User: Here is a nanobody designed against a bacterial ParB-like nuclease domain-containing protein. How does it sit?

Target: MDALASKPAVETWPVDRLRPYERNSRRHSAGQIEQIAASIRHWGWTMPILAADDGMVLAGHGRLAAGKLPGFTEVPVIVARGWTDQQKRAYVIADNRLTDASD

Starting design: QVQLQESGGGLVQAGGSLRLSCAASGNIDSNYFLGWYRQAPGKEREFVAGIGVVSIFYADSVKGRFTISRDNAKNTVYLQMNSLKPEDTAVYYCAALNVVTLKDYWGQGTQVTVSS

Predicted starting complex, target first:
Amino acid sequence: MDALASKPAVETWPVDRLRPYERNSRRHSAGQIEQIAASIRHWGWTMPILAADDGMVLAGHGRLAAGKLPGFTEVPVIVARGWTDQQKRAYVIADNRLTDASD
Amino acid sequence: QVQLQESGGGLVQAGGSLRLSCAASGNIDSNYFLGWYRQAPGKEREFVAGIGVVSIFYADSVKGRFTISRDNAKNTVYLQMNSLKPEDTAVYYCAALNVVTLKDYWGQGTQVTVSS
Repeated sequence: MDALASKPAVETWPVDRLRPYERNSRRHSAGQIEQIAASIRHWGWTMPILAADDGMVLAGHGRLAAGKLPGFTEVPVIVARGWTDQQKRAYVIADNRLTDASD
Repeated sequence: QVQLQESGGGLVQAGGSLRLSCAASGNIDSNYFLGWYRQAPGKEREFVAGIGVVSIFYADSVKGRFTISRDNAKNTVYLQMNSLKPEDTAVYYCAALNVVTLKDYWGQGTQVTVSS
């Protein structure tokens, strides 16, 4: 049981429970956020937001912003339970590098 | 700081039309998405229509009947509501969302009542 600690599952959270990471490097213009919102309305939530236990967003800041535009009250979330603060910081840094590379 | 003031609500017969206005003041820039929401008694507030820099969104329930537009000279957003139905009865709120900071601002609401 303990050796098979559960993998993160998609949960549904109120959007107001999520907090943007304070030092988040912004990658999206208002126009890009609007395009993300249009994609979600058309295709649905194909990628959940990754968040810490306390609601800090680790990945998916653009999707958080886009979720607020069409008035979603809830969003799909994967919670990084059991992560150390170092792991969370390392993930945010790595995610930012991948976002930069795709730009 | 953003301040929003709605107007144009009232009583109208089913099939009729109303035009709501939302005058925005304060520090509005291109980072703002402006929208209309509504709340009927005993129900949750729901999105109606929104307008941003490059996009316009409508709730499925109002597509083809409602039109959102913006007058940049007056810093005003309009909601033209045609073919109104009793189920459109609600308090209509104007809202502004800064898509970068995620801060939002709300008006006081204007009552729309559609009689059958």

Expert: Every structure and outcome here is a computer prediction, not a measurement. Numbering is sequential along each chain, without an antibody scheme.

The binder's CDR2 lies along a target helix. The backbones of its Val53, Val54 and Ser55 hydrogen-bond to the target's Glu34, and its Phe57 and Tyr58 reach Arg41. Its Phe33 in CDR1 and framework residues Tyr37 and Phe47 meet the target's Leu69–Pro70 loop. CDR3 spans both regions, with Leu102 against the target's Pro20, Leu64, Ala65 and Lys68.

User: Taking this as the baseline, how would the binder fare with Phe57 to Asn? The ring rests on the target's Ala37, Ala38 and Arg41.

Expert: Likely worse, and no reliable pose emerges. A small polar amide probably cannot replace the ring's nonpolar contact with that helix.

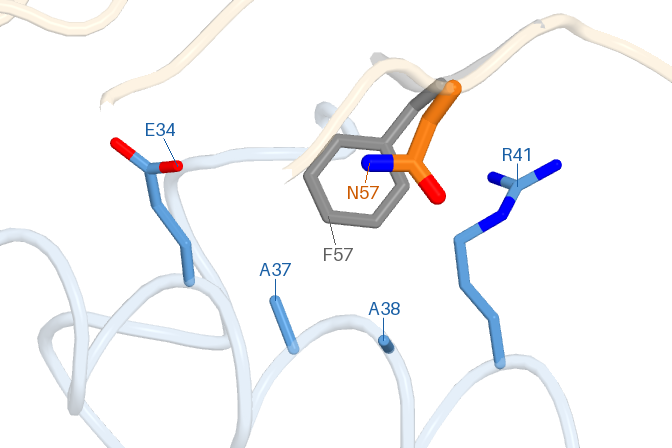
Phe57 to Asn, overlaid on the earlier pose near the target's Ala37, Ala38 and Arg41, with the old side chain gray, the new orange and target residues blue. Throughout, dashed lines are the polar contacts of just the one model drawn; only those that persist from model to model count as bonds in the text.

User: Val100 in CDR3 leans on the target's Arg26. Is Val100 to Gln favourable or unfavourable?

Expert: Favourable, by prediction, and this becomes the baseline. Gln100 lies against the target's Arg27 and hydrogen-bonds to the backbone of His28. A longer, polar side chain seems to reach a partner that valine cannot use.

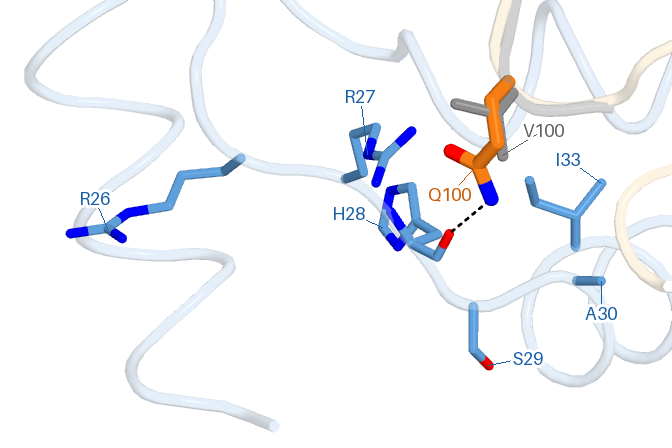
Val100 to Gln beside the target's Arg26, Arg27 and His28.

User: How does Ser30 to Met with Leu97 to Arg compare? Ser30 in CDR1 grazes the target's Ala30, and Leu97 in CDR3 contacts its Lys68 and Leu69.

Expert: It is predicted to fare worse, with no dependable pose. Arginine may be repelled by Lys68, but either substitution could be responsible.

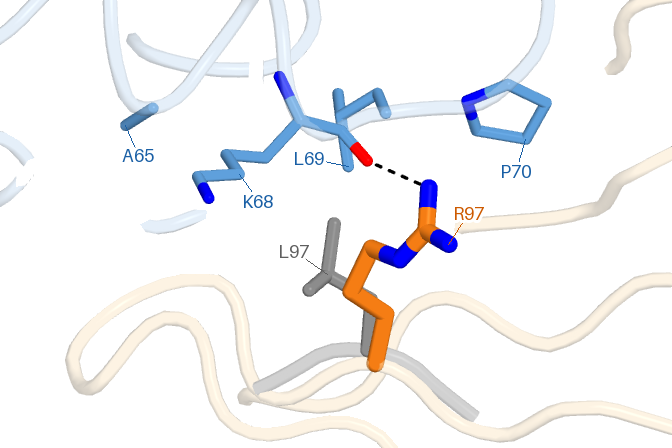
Leu97 to Arg near the target's Lys68 and Leu69.

User: Is binding worse after Phe57 to Leu with Asp104 to Glu? Phe57 covers the target's Ala37, Ala38 and Arg41, while Asp104 in CDR3 has no lasting contact.

Expert: No, predicted binding is far better, and both substitutions enter the baseline. Leu57 bridges the target's Arg41 and Pro70, and the binder's Phe33 now reaches Pro70 too, although Tyr58 loses its backbone hydrogen bond to Arg41. Glu104 sits near the target's Asp16, a like charge with no obvious benefit. A snugger fit around Pro70 is plausible, but neither substitution can be credited alone.

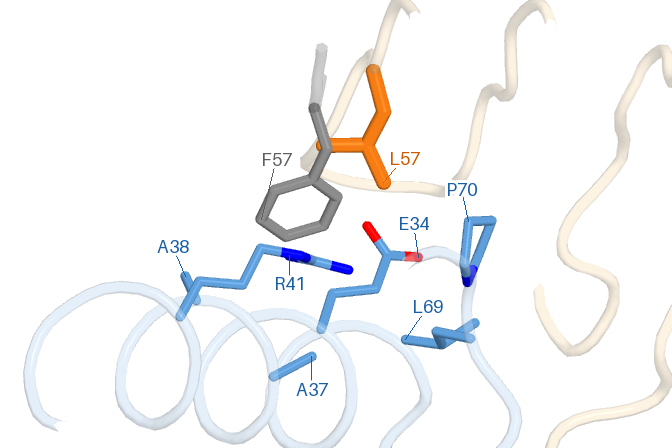
Phe57 to Leu with the target's Ala37, Ala38, Arg41 and Pro70.

User: The binder's Leu97 now rests just on the target's Lys68. How would Leu97 to Tyr fare?

Expert: Likely on par, so the baseline keeps leucine. Tyr97 contacts the target's Lys68 and Leu69 and hydrogen-bonds to the backbone of Ala65. There appears to be room for a ring, though the added contacts bring no clear gain.

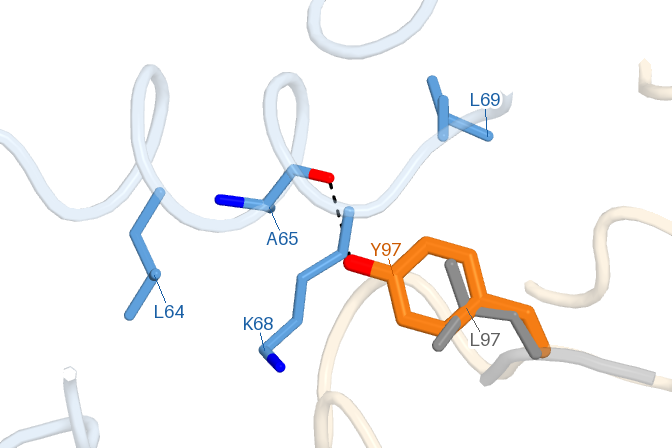
Leu97 to Tyr beside the target's Ala65, Lys68 and Leu69.

User: Gly52 in CDR2 only brushes the target's Glu34. Is Gly52 to Asp favourable?

Expert: It looks strongly unfavourable, and the model finds no convincing pose. Any side chain may crowd this spot, and an acidic one could also repel Glu34.

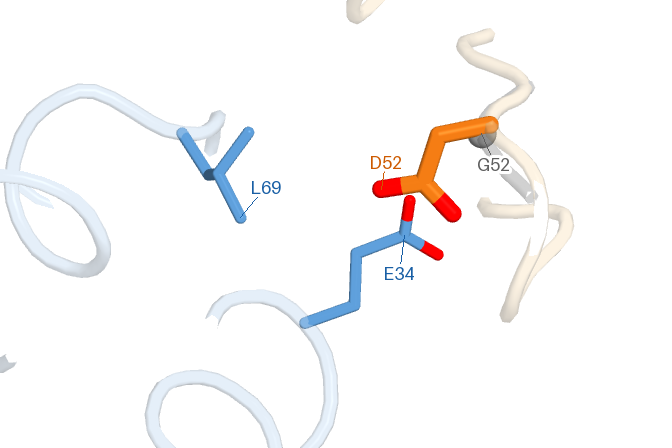
Gly52 to Asp, overlaid on the earlier pose near the target's Glu34 and Leu69.

User: Back at the binder's Leu97, which lies on the target's Lys68, how does Leu97 to Val compare?

Expert: It is predicted to fare far worse. Val97 scarcely reaches Lys68. Leucine and tyrosine are both long enough to lie along the lysine's hydrocarbon stem, so reach probably matters.

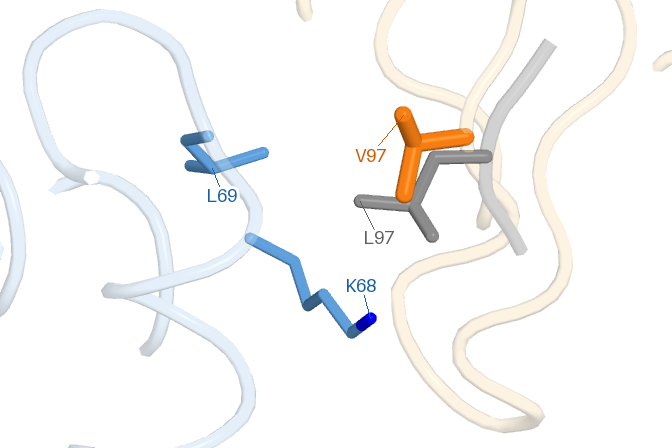
Leu97 to Val near the target's Lys68 and Leu69.

User: Is binding worse after Val53 to Asp with Val54 to Gly? In CDR2, Val53 touches the target's Ala30, Val54 touches Gly31 and Glu34, and both backbones bond to Glu34.

Expert: Yes, far worse in the prediction. The backbone hydrogen bonds survive, but both positions lose their packing. That loss, an acid near Glu34 and a floppier loop could each contribute.

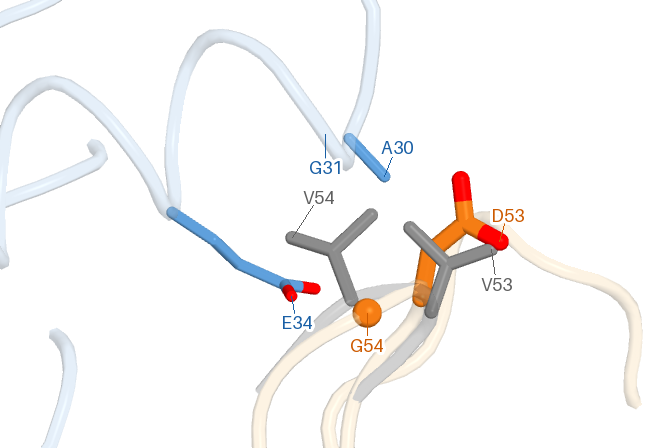
Val53 to Asp and Val54 to Gly along the target's Ala30, Gly31 and Glu34.

User: How would the binder fare with Phe33 to Ser and Leu102 to Asp? Phe33 covers the target's Leu69 and Pro70, and Leu102 nestles among its Pro20, Leu64, Ala65 and Lys68.

Expert: Likely far worse, with no trustworthy pose. Two hydrophobic contacts are presumably lost at once, and their shares cannot be separated.

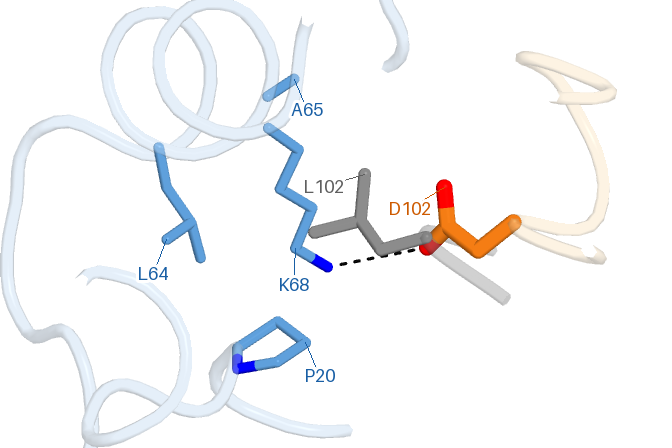
Leu102 to Asp among the target's Pro20, Leu64, Ala65 and Lys68.

User: The binder's Gln100 hydrogen-bonds to the backbone of the target's His28. Is Gln100 to Thr favourable or unfavourable?

Expert: Unfavourable, as modelled. Thr100 hardly touches His28, and the binder's Val53 loses contact with the target's Ala30. Threonine, shaped like the original valine, seems too short.

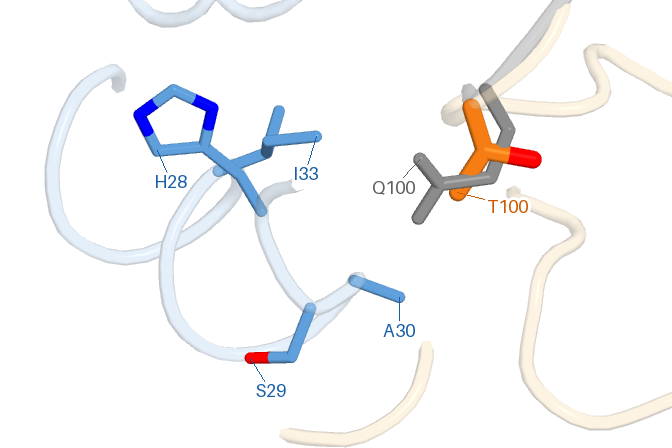
Gln100 to Thr near the target's His28 and Ala30.

User: How does Phe33 to Leu compare, given that the binder's ring lies on the target's Leu69 and Pro70?

Expert: It is expected to fare far worse. Leu33 touches the target's Ala30, Glu34 and Leu69 but misses Pro70. The binder's Gln100 gains a hydrogen bond to Arg27, yet Val53 leaves Ala30, and Leu57 leaves Arg41 and Pro70. The ring may help seat the neighbouring CDR2.

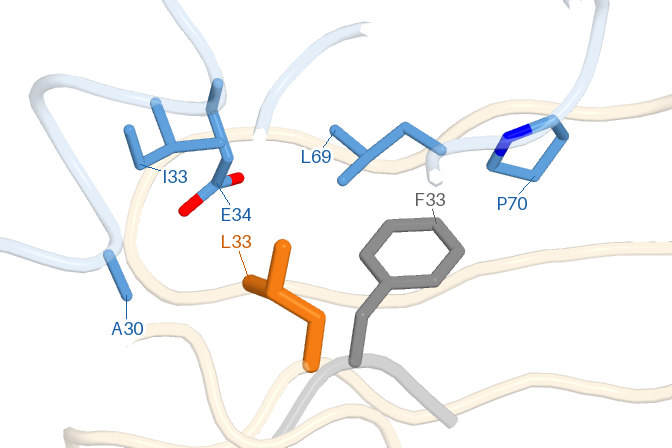
Phe33 to Leu with the target's Ala30, Glu34, Leu69 and Pro70.

User: Is binding worse if the same ring on Leu69 and Pro70 is replaced through Phe33 to Val?

Expert: Yes, predicted binding is far worse. Val33 keeps only the target's Leu69, and the binder's Leu57 again comes off Arg41. Hydrophobicity alone appears insufficient without a broad ring that also reaches Pro70.

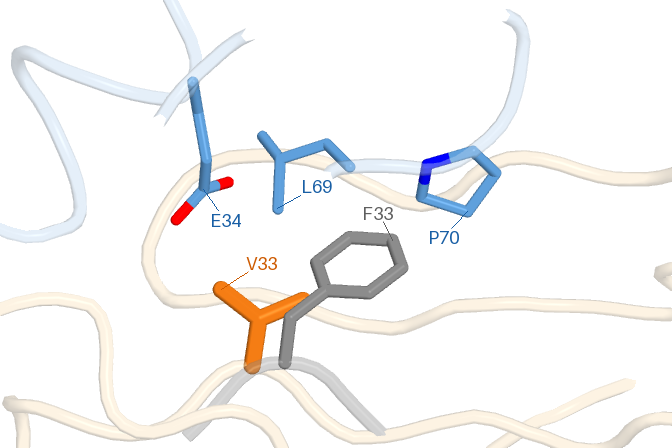
Phe33 to Val near the target's Leu69 and Pro70.

User: How would Val54 to Thr fare? The binder's valine sits against the target's Gly31 and Glu34, with its backbone bonded to Glu34.

Expert: Likely level with the baseline, which keeps valine. Thr54 retains the backbone bond and adds a side-chain hydrogen bond to Glu34, which may offset the packing it gives up.

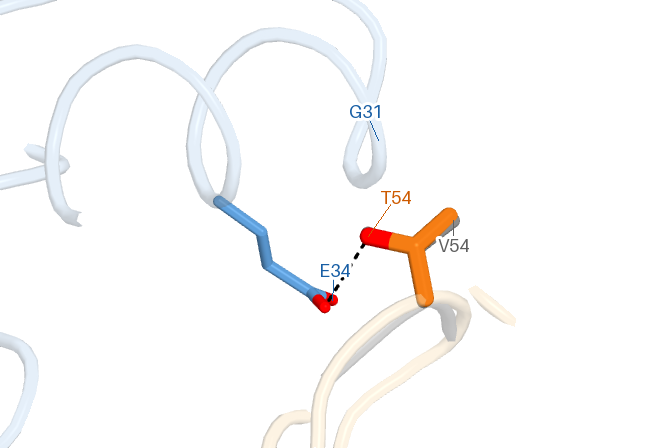
Val54 to Thr beside the target's Gly31 and Glu34.

User: The binder's Leu57 spans the target's Arg41 and Pro70. Is Leu57 to Asn favourable?

Expert: It is predicted to be unfavourable. Asn57 merely grazes Arg41 and loses Pro70. Asparagine has now trailed both phenylalanine and leucine, suggesting that this position needs a nonpolar side chain.

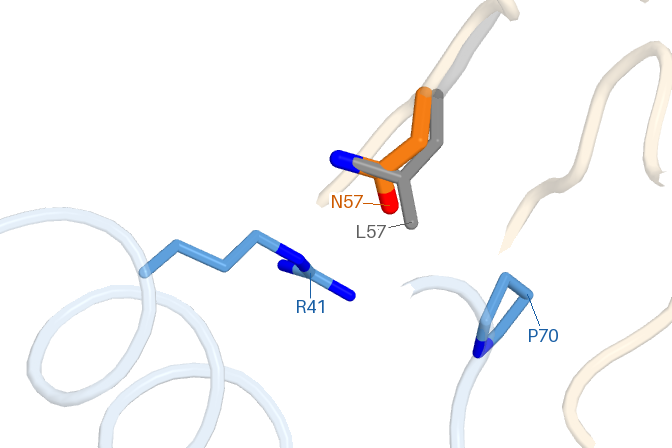
Leu57 to Asn near the target's Arg41 and Pro70.

User: How does Gln100 to Asn compare? The binder's glutamine bonds to the backbone of the target's His28.

Expert: It fares worse in the prediction. Asn100 keeps that hydrogen bond, but the binder's Val53 loses the target's Ala30, as it does with threonine. Perhaps only glutamine's extra length allows the bond without shifting the binder.

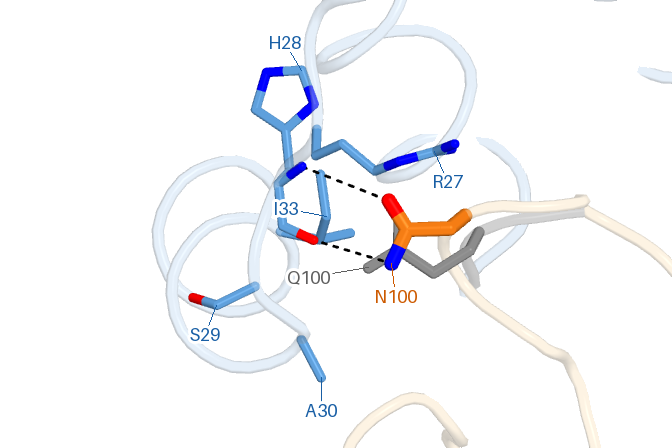
Gln100 to Asn beside the target's His28 and Ala30.

User: Is binding worse after Phe33 to Gly with Leu97 to Ile? The binder's Phe33 contacts the target's Leu69 and Pro70, and Leu97 contacts Lys68.

Expert: Yes, it is expected to be far worse, and no clear pose forms. Losing the ring could suffice, judging by the single substitutions there, though isoleucine may also share valine's poor fit at 97.

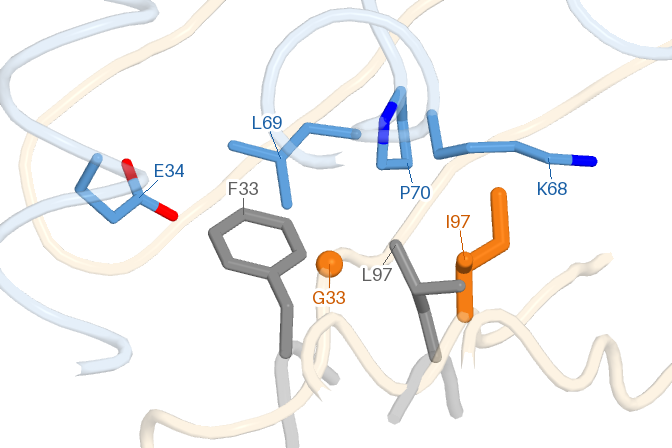
Phe33 to Gly and Leu97 to Ile near the target's Lys68, Leu69 and Pro70.

User: How would Gly52 to Tyr with Leu57 to Gly fare? The binder's Gly52 skims the target's Glu34, and Leu57 lies on Arg41 and Pro70.

Expert: Likely far worse, without a credible pose. Tyrosine may crowd the helix while glycine strips away packing, and either could account for it.

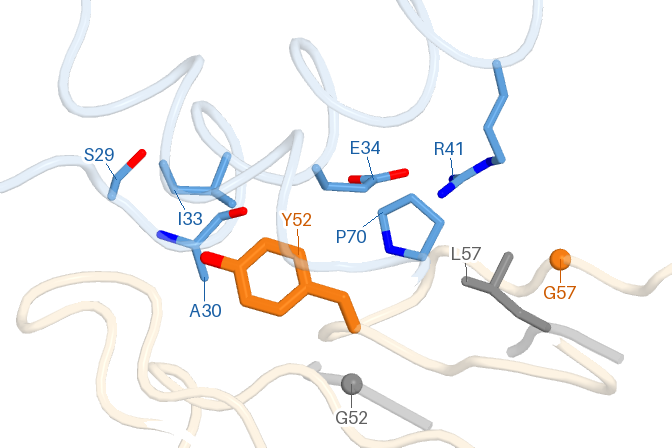
Gly52 to Tyr and Leu57 to Gly near the target's Glu34, Arg41 and Pro70.

User: Ser55 in CDR2 hydrogen-bonds to the target's Glu34 through both backbone and side chain. Is Ser55 to Gly favourable or unfavourable?

Expert: Unfavourable, according to the model. Gly55 keeps only the backbone bond, so the serine hydroxyl probably helps hold the carboxylate.

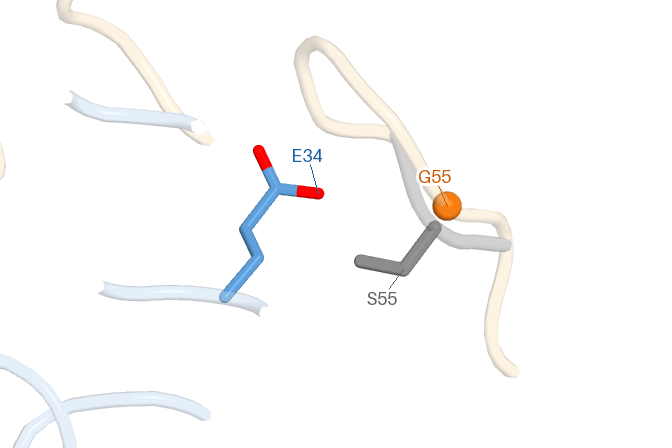
Ser55 to Gly beside the target's Glu34.

User: Which design is best overall?

Expert: The one carrying Phe57 to Leu, Val100 to Gln and Asp104 to Glu. It is predicted to bind far better than the starting design, with moderate confidence in its modelled interface.

Final design: QVQLQESGGGLVQAGGSLRLSCAASGNIDSNYFLGWYRQAPGKEREFVAGIGVVSILYADSVKGRFTISRDNAKNTVYLQMNSLKPEDTAVYYCAALNVQTLKEYWGQGTQVTVSS

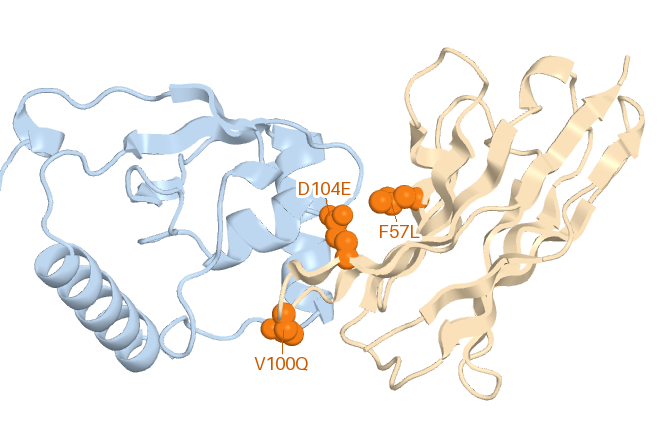
The final complex, with the target pale blue, the binder pale orange and the side chains that differ from the start as orange spheres.

User: What does this target want from a binder?

Expert: The predictions favour a ring of hydrogen bonds around the target's Glu34, supplied by the binder's backbone at 53 to 55 and the Ser55 hydroxyl. Small side chains suit that stretch, with valine or threonine at 54 and glycine kept at 52.

Around the target's Lys68, Leu69 and Pro70, they favour nonpolar bulk from the binder: phenylalanine at 33, leucine at 57, and leucine or tyrosine at 97. Glutamine is preferred at 100, reaching the backbone of the target's His28. The binder's Phe47, Val99 and Leu102 add hydrophobic packing, though none is varied alone, and the value of Glu104 is unresolved.

The predictions argue against shrinking the binder's side chains at 33, 97 or 100, placing asparagine at 57, removing the hydroxyl at 55, or bringing an acid up against the target's Glu34.